The target is a nuclear transport factor 2 family protein from Chromatiaceae: MTARSLFIGTALTLVCASALAAPEPAAEVRELFSAHEQALNGHDLKGLMALYVPGDKTVVMGTTPGERWVGGEQIADAYQHFFADFDPGTIKRDCPWVLSDASGDIGWINATCEYQDSLKGVARTYALNVSAVLRKLDGAWKLQAMHFSNPTAP

The starting binder is a nanobody: QVQLVETGGGLVQPGGSLRLSCTASGYDIKYYTMNWVRQAPGKGLEWLSGIAPGDGYTYYVDSVKGRFTISRDNAKNTLYLQMNSLQPDDTAVYFCARASPFVSGYGLFPYWGQGTQVTVSS

Predicted starting complex, target first:
């Protein structure tokens, strides 16, 4: 009876171990990465831009040289024009490798992702490496920098 | 409807010059990376050059640097390729292509022109 009562701390220990074993900040960074894809997929420009740090130090870089969009206006413009190349709701993203973490108010995520989308019934498939740096501002994680690159095929 | 139409191809002697044009309709080229790509007889597609939206940063494959110049006229919605010092191995069909933002460097161009033939021969 006393041995089973001492192992009742198992539930309390599991609650404490769950809090220690799954750091909340790394999971929060992954949640923002998921929210970004959802807003992108739905053509939700307002929701997408709400995930970015405001100001002139926020940047998104694309896969080709010279694709750098700095600040909310340029980033929103890039997404608006990207929306023209797929129908809303058609993105299917699979990221078989993802690594995220955070230290203080700085977070980061790296992912290798495979995508499918379509425009007016015409499918395309592509792969991206995605890297991002985040800042925690007023209790919310937001993207400070995001970089898309193409995996080089052998 | 998006359309890209190349003009300015033709026959030129080795060492000569040509200027290719690509007129776009259905969208404004200033918002997209625009590209030149070629296909030599019996070969695959070769990306040559791009010009970025905004400030118009230009970039080239090494084999054409110094000989080819990409430019655009946003008021005419037209992309250009100035080709100098042409050699027989520059013989190809030349295409302009519009990239998708973010993903364009992987050769995923949703819109292409019909191509224009450039032949460099004596």
């Amino acid at each position: 009876m006393t041995a089973r009562s001492l192992f009742i701390g198992t539930a309390l220990t599991l609650v404490c171990a769950s809090a220690l074993a799954a750091p909340e900040p790394a999971a929060e960074v992954r949640e923002l990465f998921s929210a970004h894809e959802q807003a992108l997929n739905g053509h939700d420009l307002k929701g997408l831009m709400a995930l970015y740090v405001p100001g002139d130090k926020t940047v998104v870089m694309g896969t080709t040289p010279g694709e750098r969009w700095v600040g909310g206006e340029q980033i929103a413009d890039a997404y608006q024009h990207f929306f023209a190349d797929f129908d809303p709701g058609t993105i299917k993203r699979d990221c078989p490798w993802v690594l995220s973490d955070a230290s203080g108010d700085i977070g980061w995520i790296n992912a290798t992702c495979e995508y499918q989308d379509s425009l007016k019934g015409v499918a395309r498939t592509y792969a991206l490496n995605v890297s991002a740096v985040l800042r925690k501002l007023d209790g919310a994680w937001k993207l400070q920098a995001m970089h898309f690159s193409n995996p080089t095929a052998p | 409807q998006v359309q890209l139409v190349e003009t300015g191809g033709g026959l030129v002697q080795p060492g000569g010059s040509l200027r290719l044009s690509c007129t776009a309709s259905g969208y404004d080229i200033k918002y997209y990376t625009m590209n030149w790509v070629r296909q030599a007889p019996g070969k695959g597609l070769e990306w040559l050059s791009g010009i970025a939206p905004g400030d118009g940063y230009t970039y080239y494959v090494d084999s054409v640097k110094g000989r080819f110049t990409i430019s655009r006229d946003n008021a005419k919605n037209t992309l250009y390729l100035q080709m100098n010092s042409l050699q027989p191995d520059d013989t190809a069909v030349y295409f302009c292509a519009r990239a998708s933002p973010f993903v364009s460097g992987y050769g995923l161009f949703p819109y292409w022109g019909q191509g224009t033939q450039v032949t460099v021969s004596s």

The site combines a target loop (G62 to E67), a helical stretch (D77 to D85) and strand residues including V60, W69, Y126 and F148. The binder's CDR1 meets the helix, CDR2 lies along the loop, and CDR3 reaches into a largely aromatic pocket. Numbering is sequential along each chain and follows no antibody scheme. All structures and outcomes here come from computation, not experiment.

## Design 1: P110→A

Binder P110, in CDR3, only grazes target D85. The sequence containing P110→A is predicted to bind more loosely than the start. Alanine just reaches target R124, and contacts shift elsewhere in CDR3, suggesting that proline helps set the loop's shape.

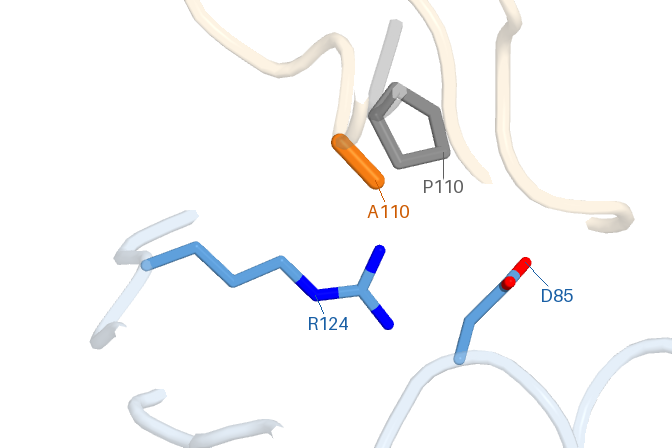
P110→A near target D85 and R124, with the old side chain gray, the new one orange and target residues blue. These views use one predicted model apiece and draw its polar contacts as dashes; only those that persist from model to model count as bonds in the text.

## Design 2: Y32→Q

Binder Y32, in CDR1, rests against target H81. Predicted binding with Y32→Q worsens sharply. Glutamine keeps that contact and adds hydrogen bonds to target D77 and H81, but these apparently cannot substitute for an aromatic ring against the histidine.

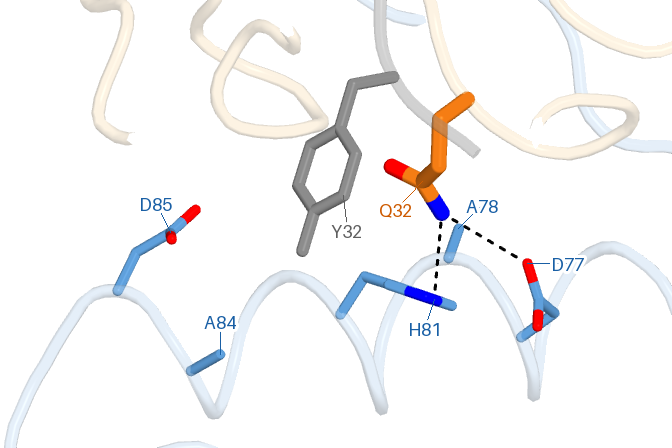
Y32→Q with target D77, H81 and D85.

## Design 3: F102→W

Binder F102, in CDR3, sits among target V60, W69, A78, Y79, F82 and F148, its backbone hydrogen-bonded to target T63. One would expect the F102→W variant to bind far more weakly than the running best. It cannot be placed reliably, so its contacts are unknown; the indole may be too large for the pocket.

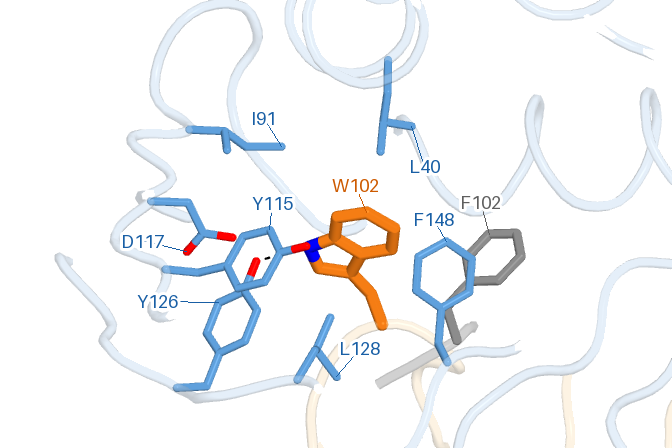
F102→W with target L40, Y126, L128 and F148.

## Design 4: Y31→I

Binder Y31, in CDR1, lies against target D77 and H81. The sequence containing Y31→I is predicted to bind much more loosely. Isoleucine retains only the H81 contact, and its short, branched shape probably covers the helix less well than a flat ring.

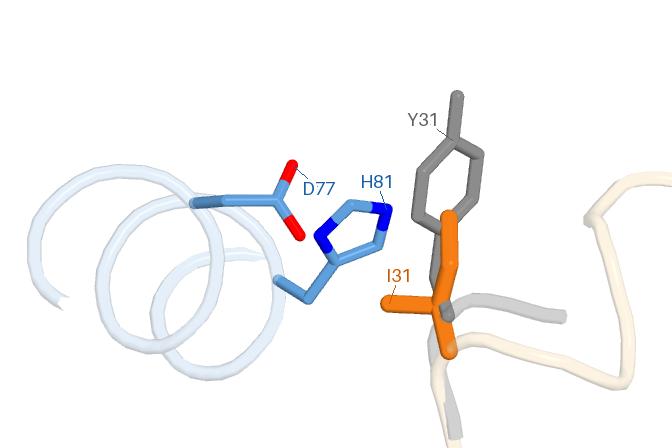
Y31→I with target D77 and H81.

## Design 5: Y32→A

This replacement removes the binder ring at 32 that meets target H81. Computed binding with Y32→A worsens. Alanine makes no lasting contact, and although binder Y27 now meets H81, it seems not to compensate. Why alanine costs less than glutamine is unclear from the contacts.

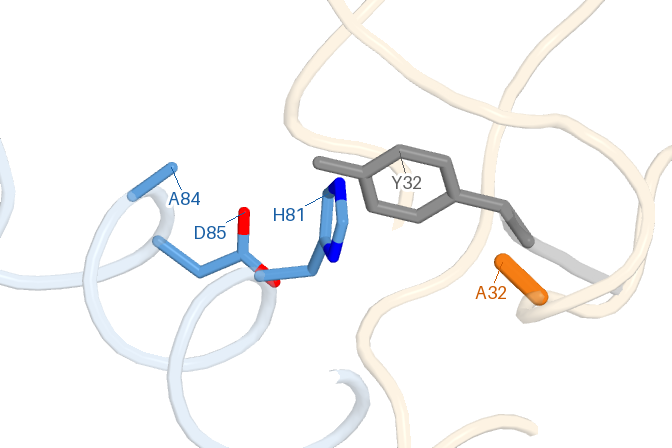
Y32→A with target H81, A84 and D85.

## Design 6: A99→I

Binder A99, in CDR3, has only a glancing contact with target D85. The A99→I variant is expected to bind far more weakly than the running best. Isoleucine brushes target T64 and E67, while binder Y57 and Y106 lose target P65 and N150, respectively. The added bulk may displace the surrounding loops.

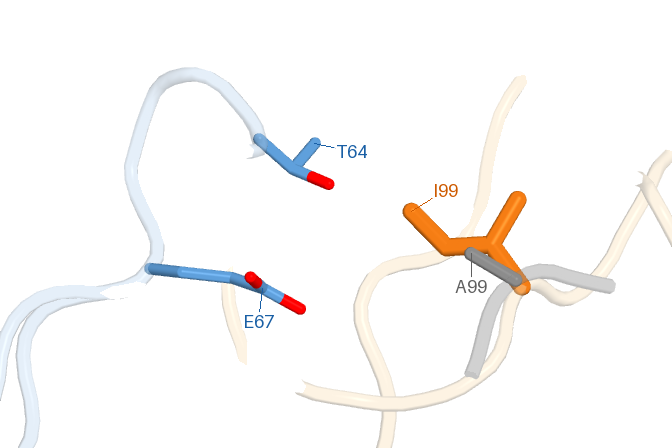
A99→I with target T64 and E67.

## Design 7: S104→K

Binder S104, in CDR3, hydrogen-bonds to target E67 and makes a backbone hydrogen bond with target T63. The sequence containing S104→K is modelled as binding more loosely. Lysine keeps the backbone bond but loses E67 despite their opposite charges, and binder S100 loses its bond to target R124. A short hydroxyl side chain probably fits this polar network better.

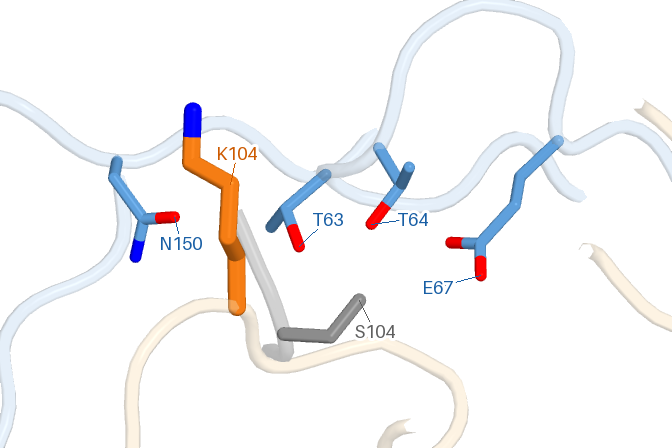
S104→K with target T63, T64, E67 and N150.

## Design 8: Y31→T

A small polar residue replaces the binder tyrosine spanning target D77 and H81. Predicted binding with Y31→T worsens, leaving the start as the running best. Like isoleucine, threonine touches only H81, again suggesting that the ring is useful. Its smaller penalty may reflect better tolerance of polar surroundings.

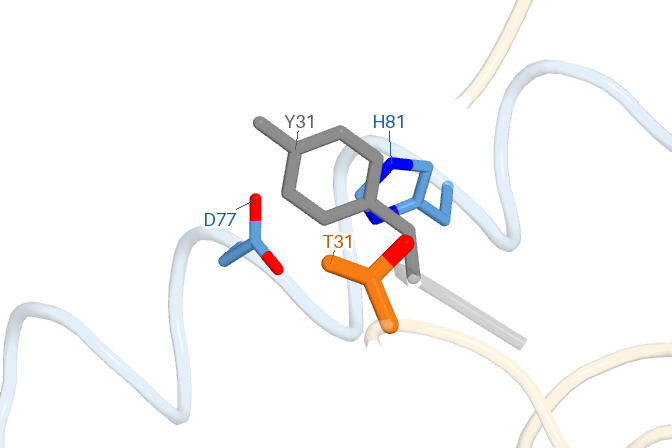
Y31→T with target D77 and H81.

## Design 9: G105→E

Binder G105, in CDR3, makes a backbone hydrogen bond with target T63. One would expect the G105→E variant to bind more tightly, and it becomes the running best. Glutamate only skims target Y126 and N150. Binder S104 gains a hydrogen bond to T63, while binder Y106 loses N150. With no new salt bridge, the benefit may come from the loop resettling, though the contacts do not establish this.

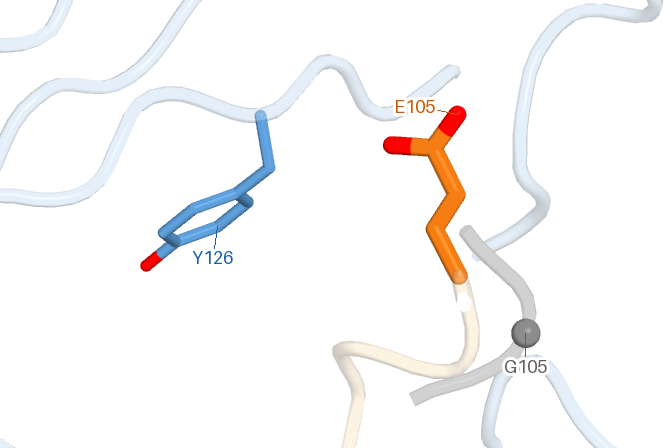
G105→E near target Y126, with the old binder laid onto the new pose.

## Design 10: Y59→K

Binder Y59, in CDR2, covers target T64 and P65. The sequence containing Y59→K is predicted to bind more loosely than the running best. Lysine scarcely reaches P65, so the likely cost is the loss of a broad aromatic face against proline.

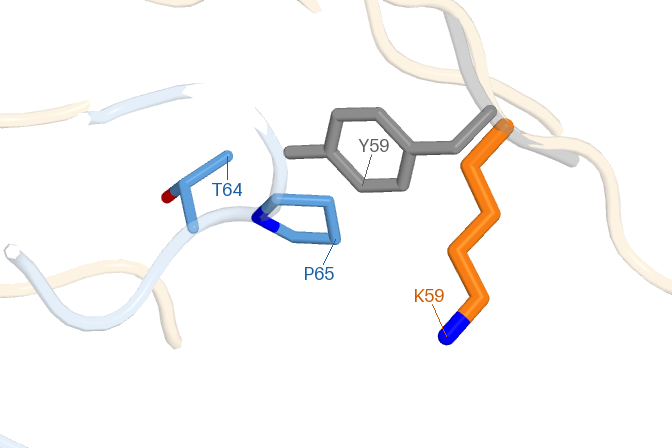
Y59→K with target T64 and P65.

## Design 11: P101→V

In the running best, binder P101 in CDR3 contacts target H81 and F82. Computed binding with P101→V improves, and the running best now carries P101→V + G105→E. Valine keeps both contacts and adds target W69 and A78. Fuller hydrophobic packing seems to outweigh the lost contact between binder Y31 and target D77.

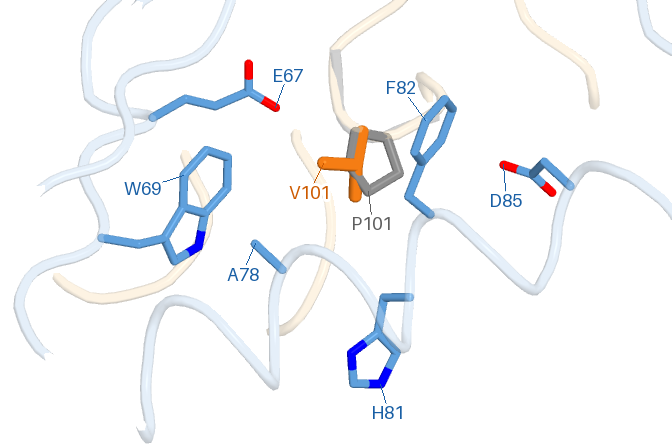
P101→V with target W69, A78, H81 and F82.

## Design 12: S104→Y

Binder S104 now hydrogen-bonds to target T63 and N150. One would expect the S104→Y variant to bind more weakly than the running best. Tyrosine leans on target T64 and makes a backbone hydrogen bond with N150, but gives up T63. As with lysine, a large side chain appears unable to reproduce serine's close polar contacts.

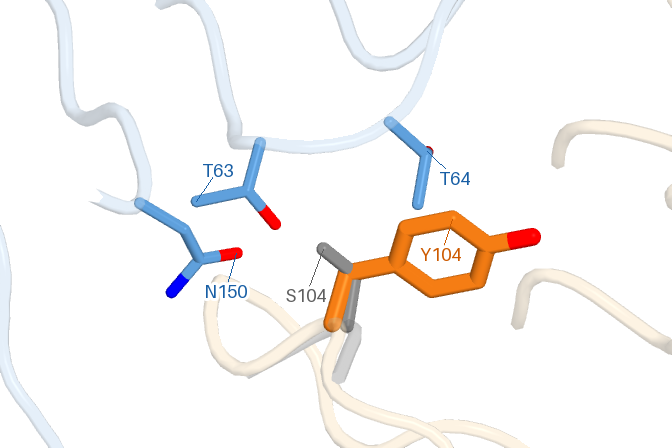
S104→Y with target T63, T64 and N150.

## Design 13: V101→W

Binder V101 nestles against target W69, A78, H81 and F82. The sequence containing V101→W is predicted to bind much more loosely. Tryptophan enters the pocket, contacting target V60, G62, W69, Y79 and F82 and bonding through its backbone to T63. Binder F102 leaves target V60 and G62 for L40, Y126 and L128. The two rings probably compete for one site.

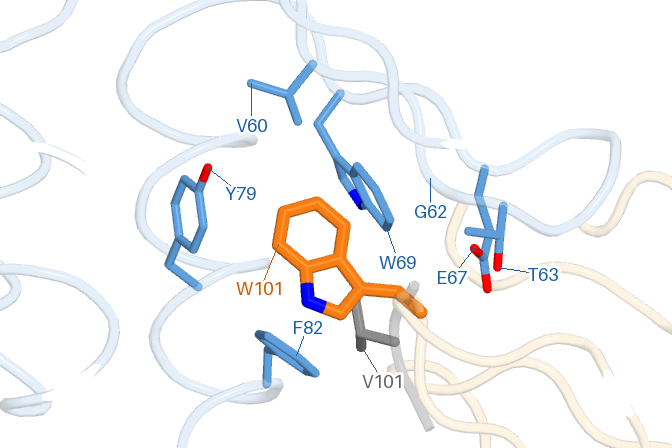
V101→W with target V60, G62, W69, Y79 and F82.

## Design 14: V101→S

The same binder valine, with its contacts to target W69 and the helix, gives way to a smaller polar residue. Modelled binding with V101→S worsens. Serine retains only target F82, suggesting that it offers too little nonpolar surface.

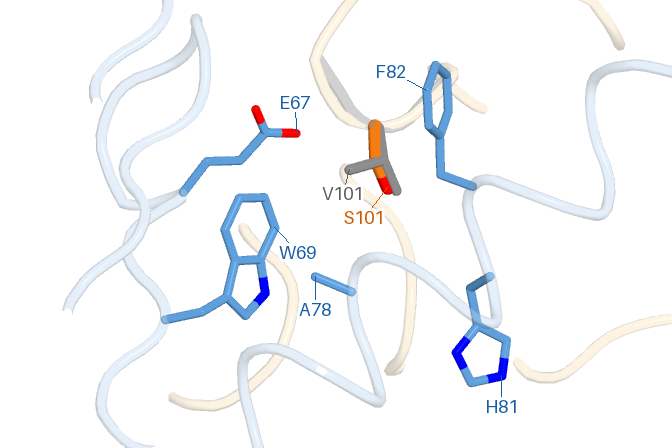
V101→S with target W69, A78, H81 and F82.

## Design 15: F102→Q

In the running best, binder F102 is surrounded by target V60, G62, W69, Y79, F82 and F148. The F102→Q variant is expected to bind far more weakly. Its placement is too uncertain to assign contacts, but a polar amide is probably a poor match for this hydrophobic pocket.

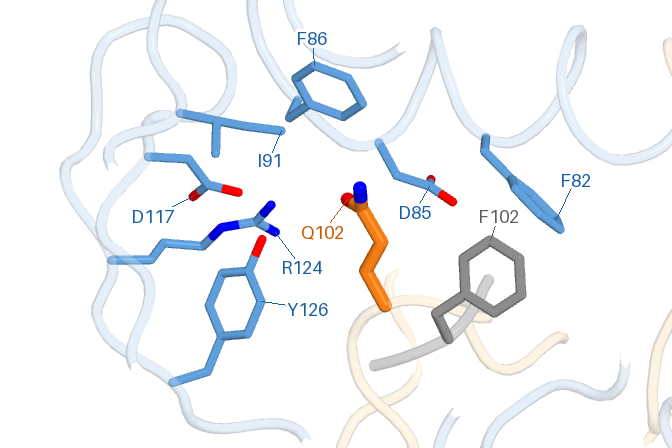
F102→Q with target F82, D85, R124 and Y126.

## Design 16: P53→V

Binder P53, in CDR2, touches target E67. The sequence containing P53→V is predicted to bind more loosely. Valine meets target W69 instead, which may not repay the loss of proline's constraint on the loop.

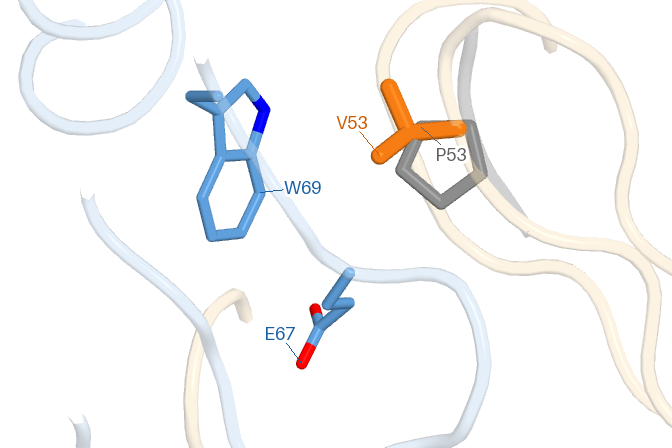
P53→V with target E67 and W69.

## The resulting binder

The best design overall carries P101→V + G105→E: QVQLVETGGGLVQPGGSLRLSCTASGYDIKYYTMNWVRQAPGKGLEWLSGIAPGDGYTYYVDSVKGRFTISRDNAKNTLYLQMNSLQPDDTAVYFCARASVFVSEYGLFPYWGQGTQVTVSS

It is predicted to bind more tightly than the start, and its interface is modelled with confidence.

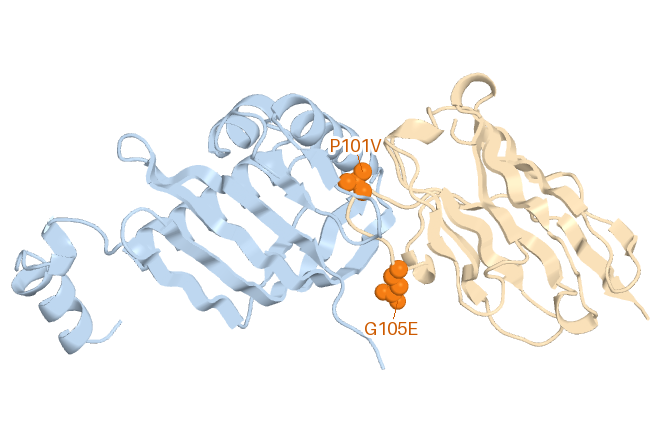
The whole final complex, with the target pale blue, the binder pale orange and the side chains of P101→V + G105→E as orange spheres.

The predictions favor a binder that places phenylalanine at 102 in the target's aromatic pocket, beside a compact hydrophobic residue such as valine at 101. Around this core they favor serine at 104 for hydrogen bonding, glutamate over glycine at 105, tyrosines at 31 and 32 against target H81, and tyrosine at 59 over target T64 and P65. Salt bridges from binder D55 to target R68 and from binder R98 to target D85 appear in both the starting and final models, although no replacement tests them.

The same predictions argue against tryptophan or polar side chains at binder 101 and 102, added bulk at 99 and 104, and loss of the prolines at 53 and 110. A close fit of size and shape appears to matter more here than simply adding contacts.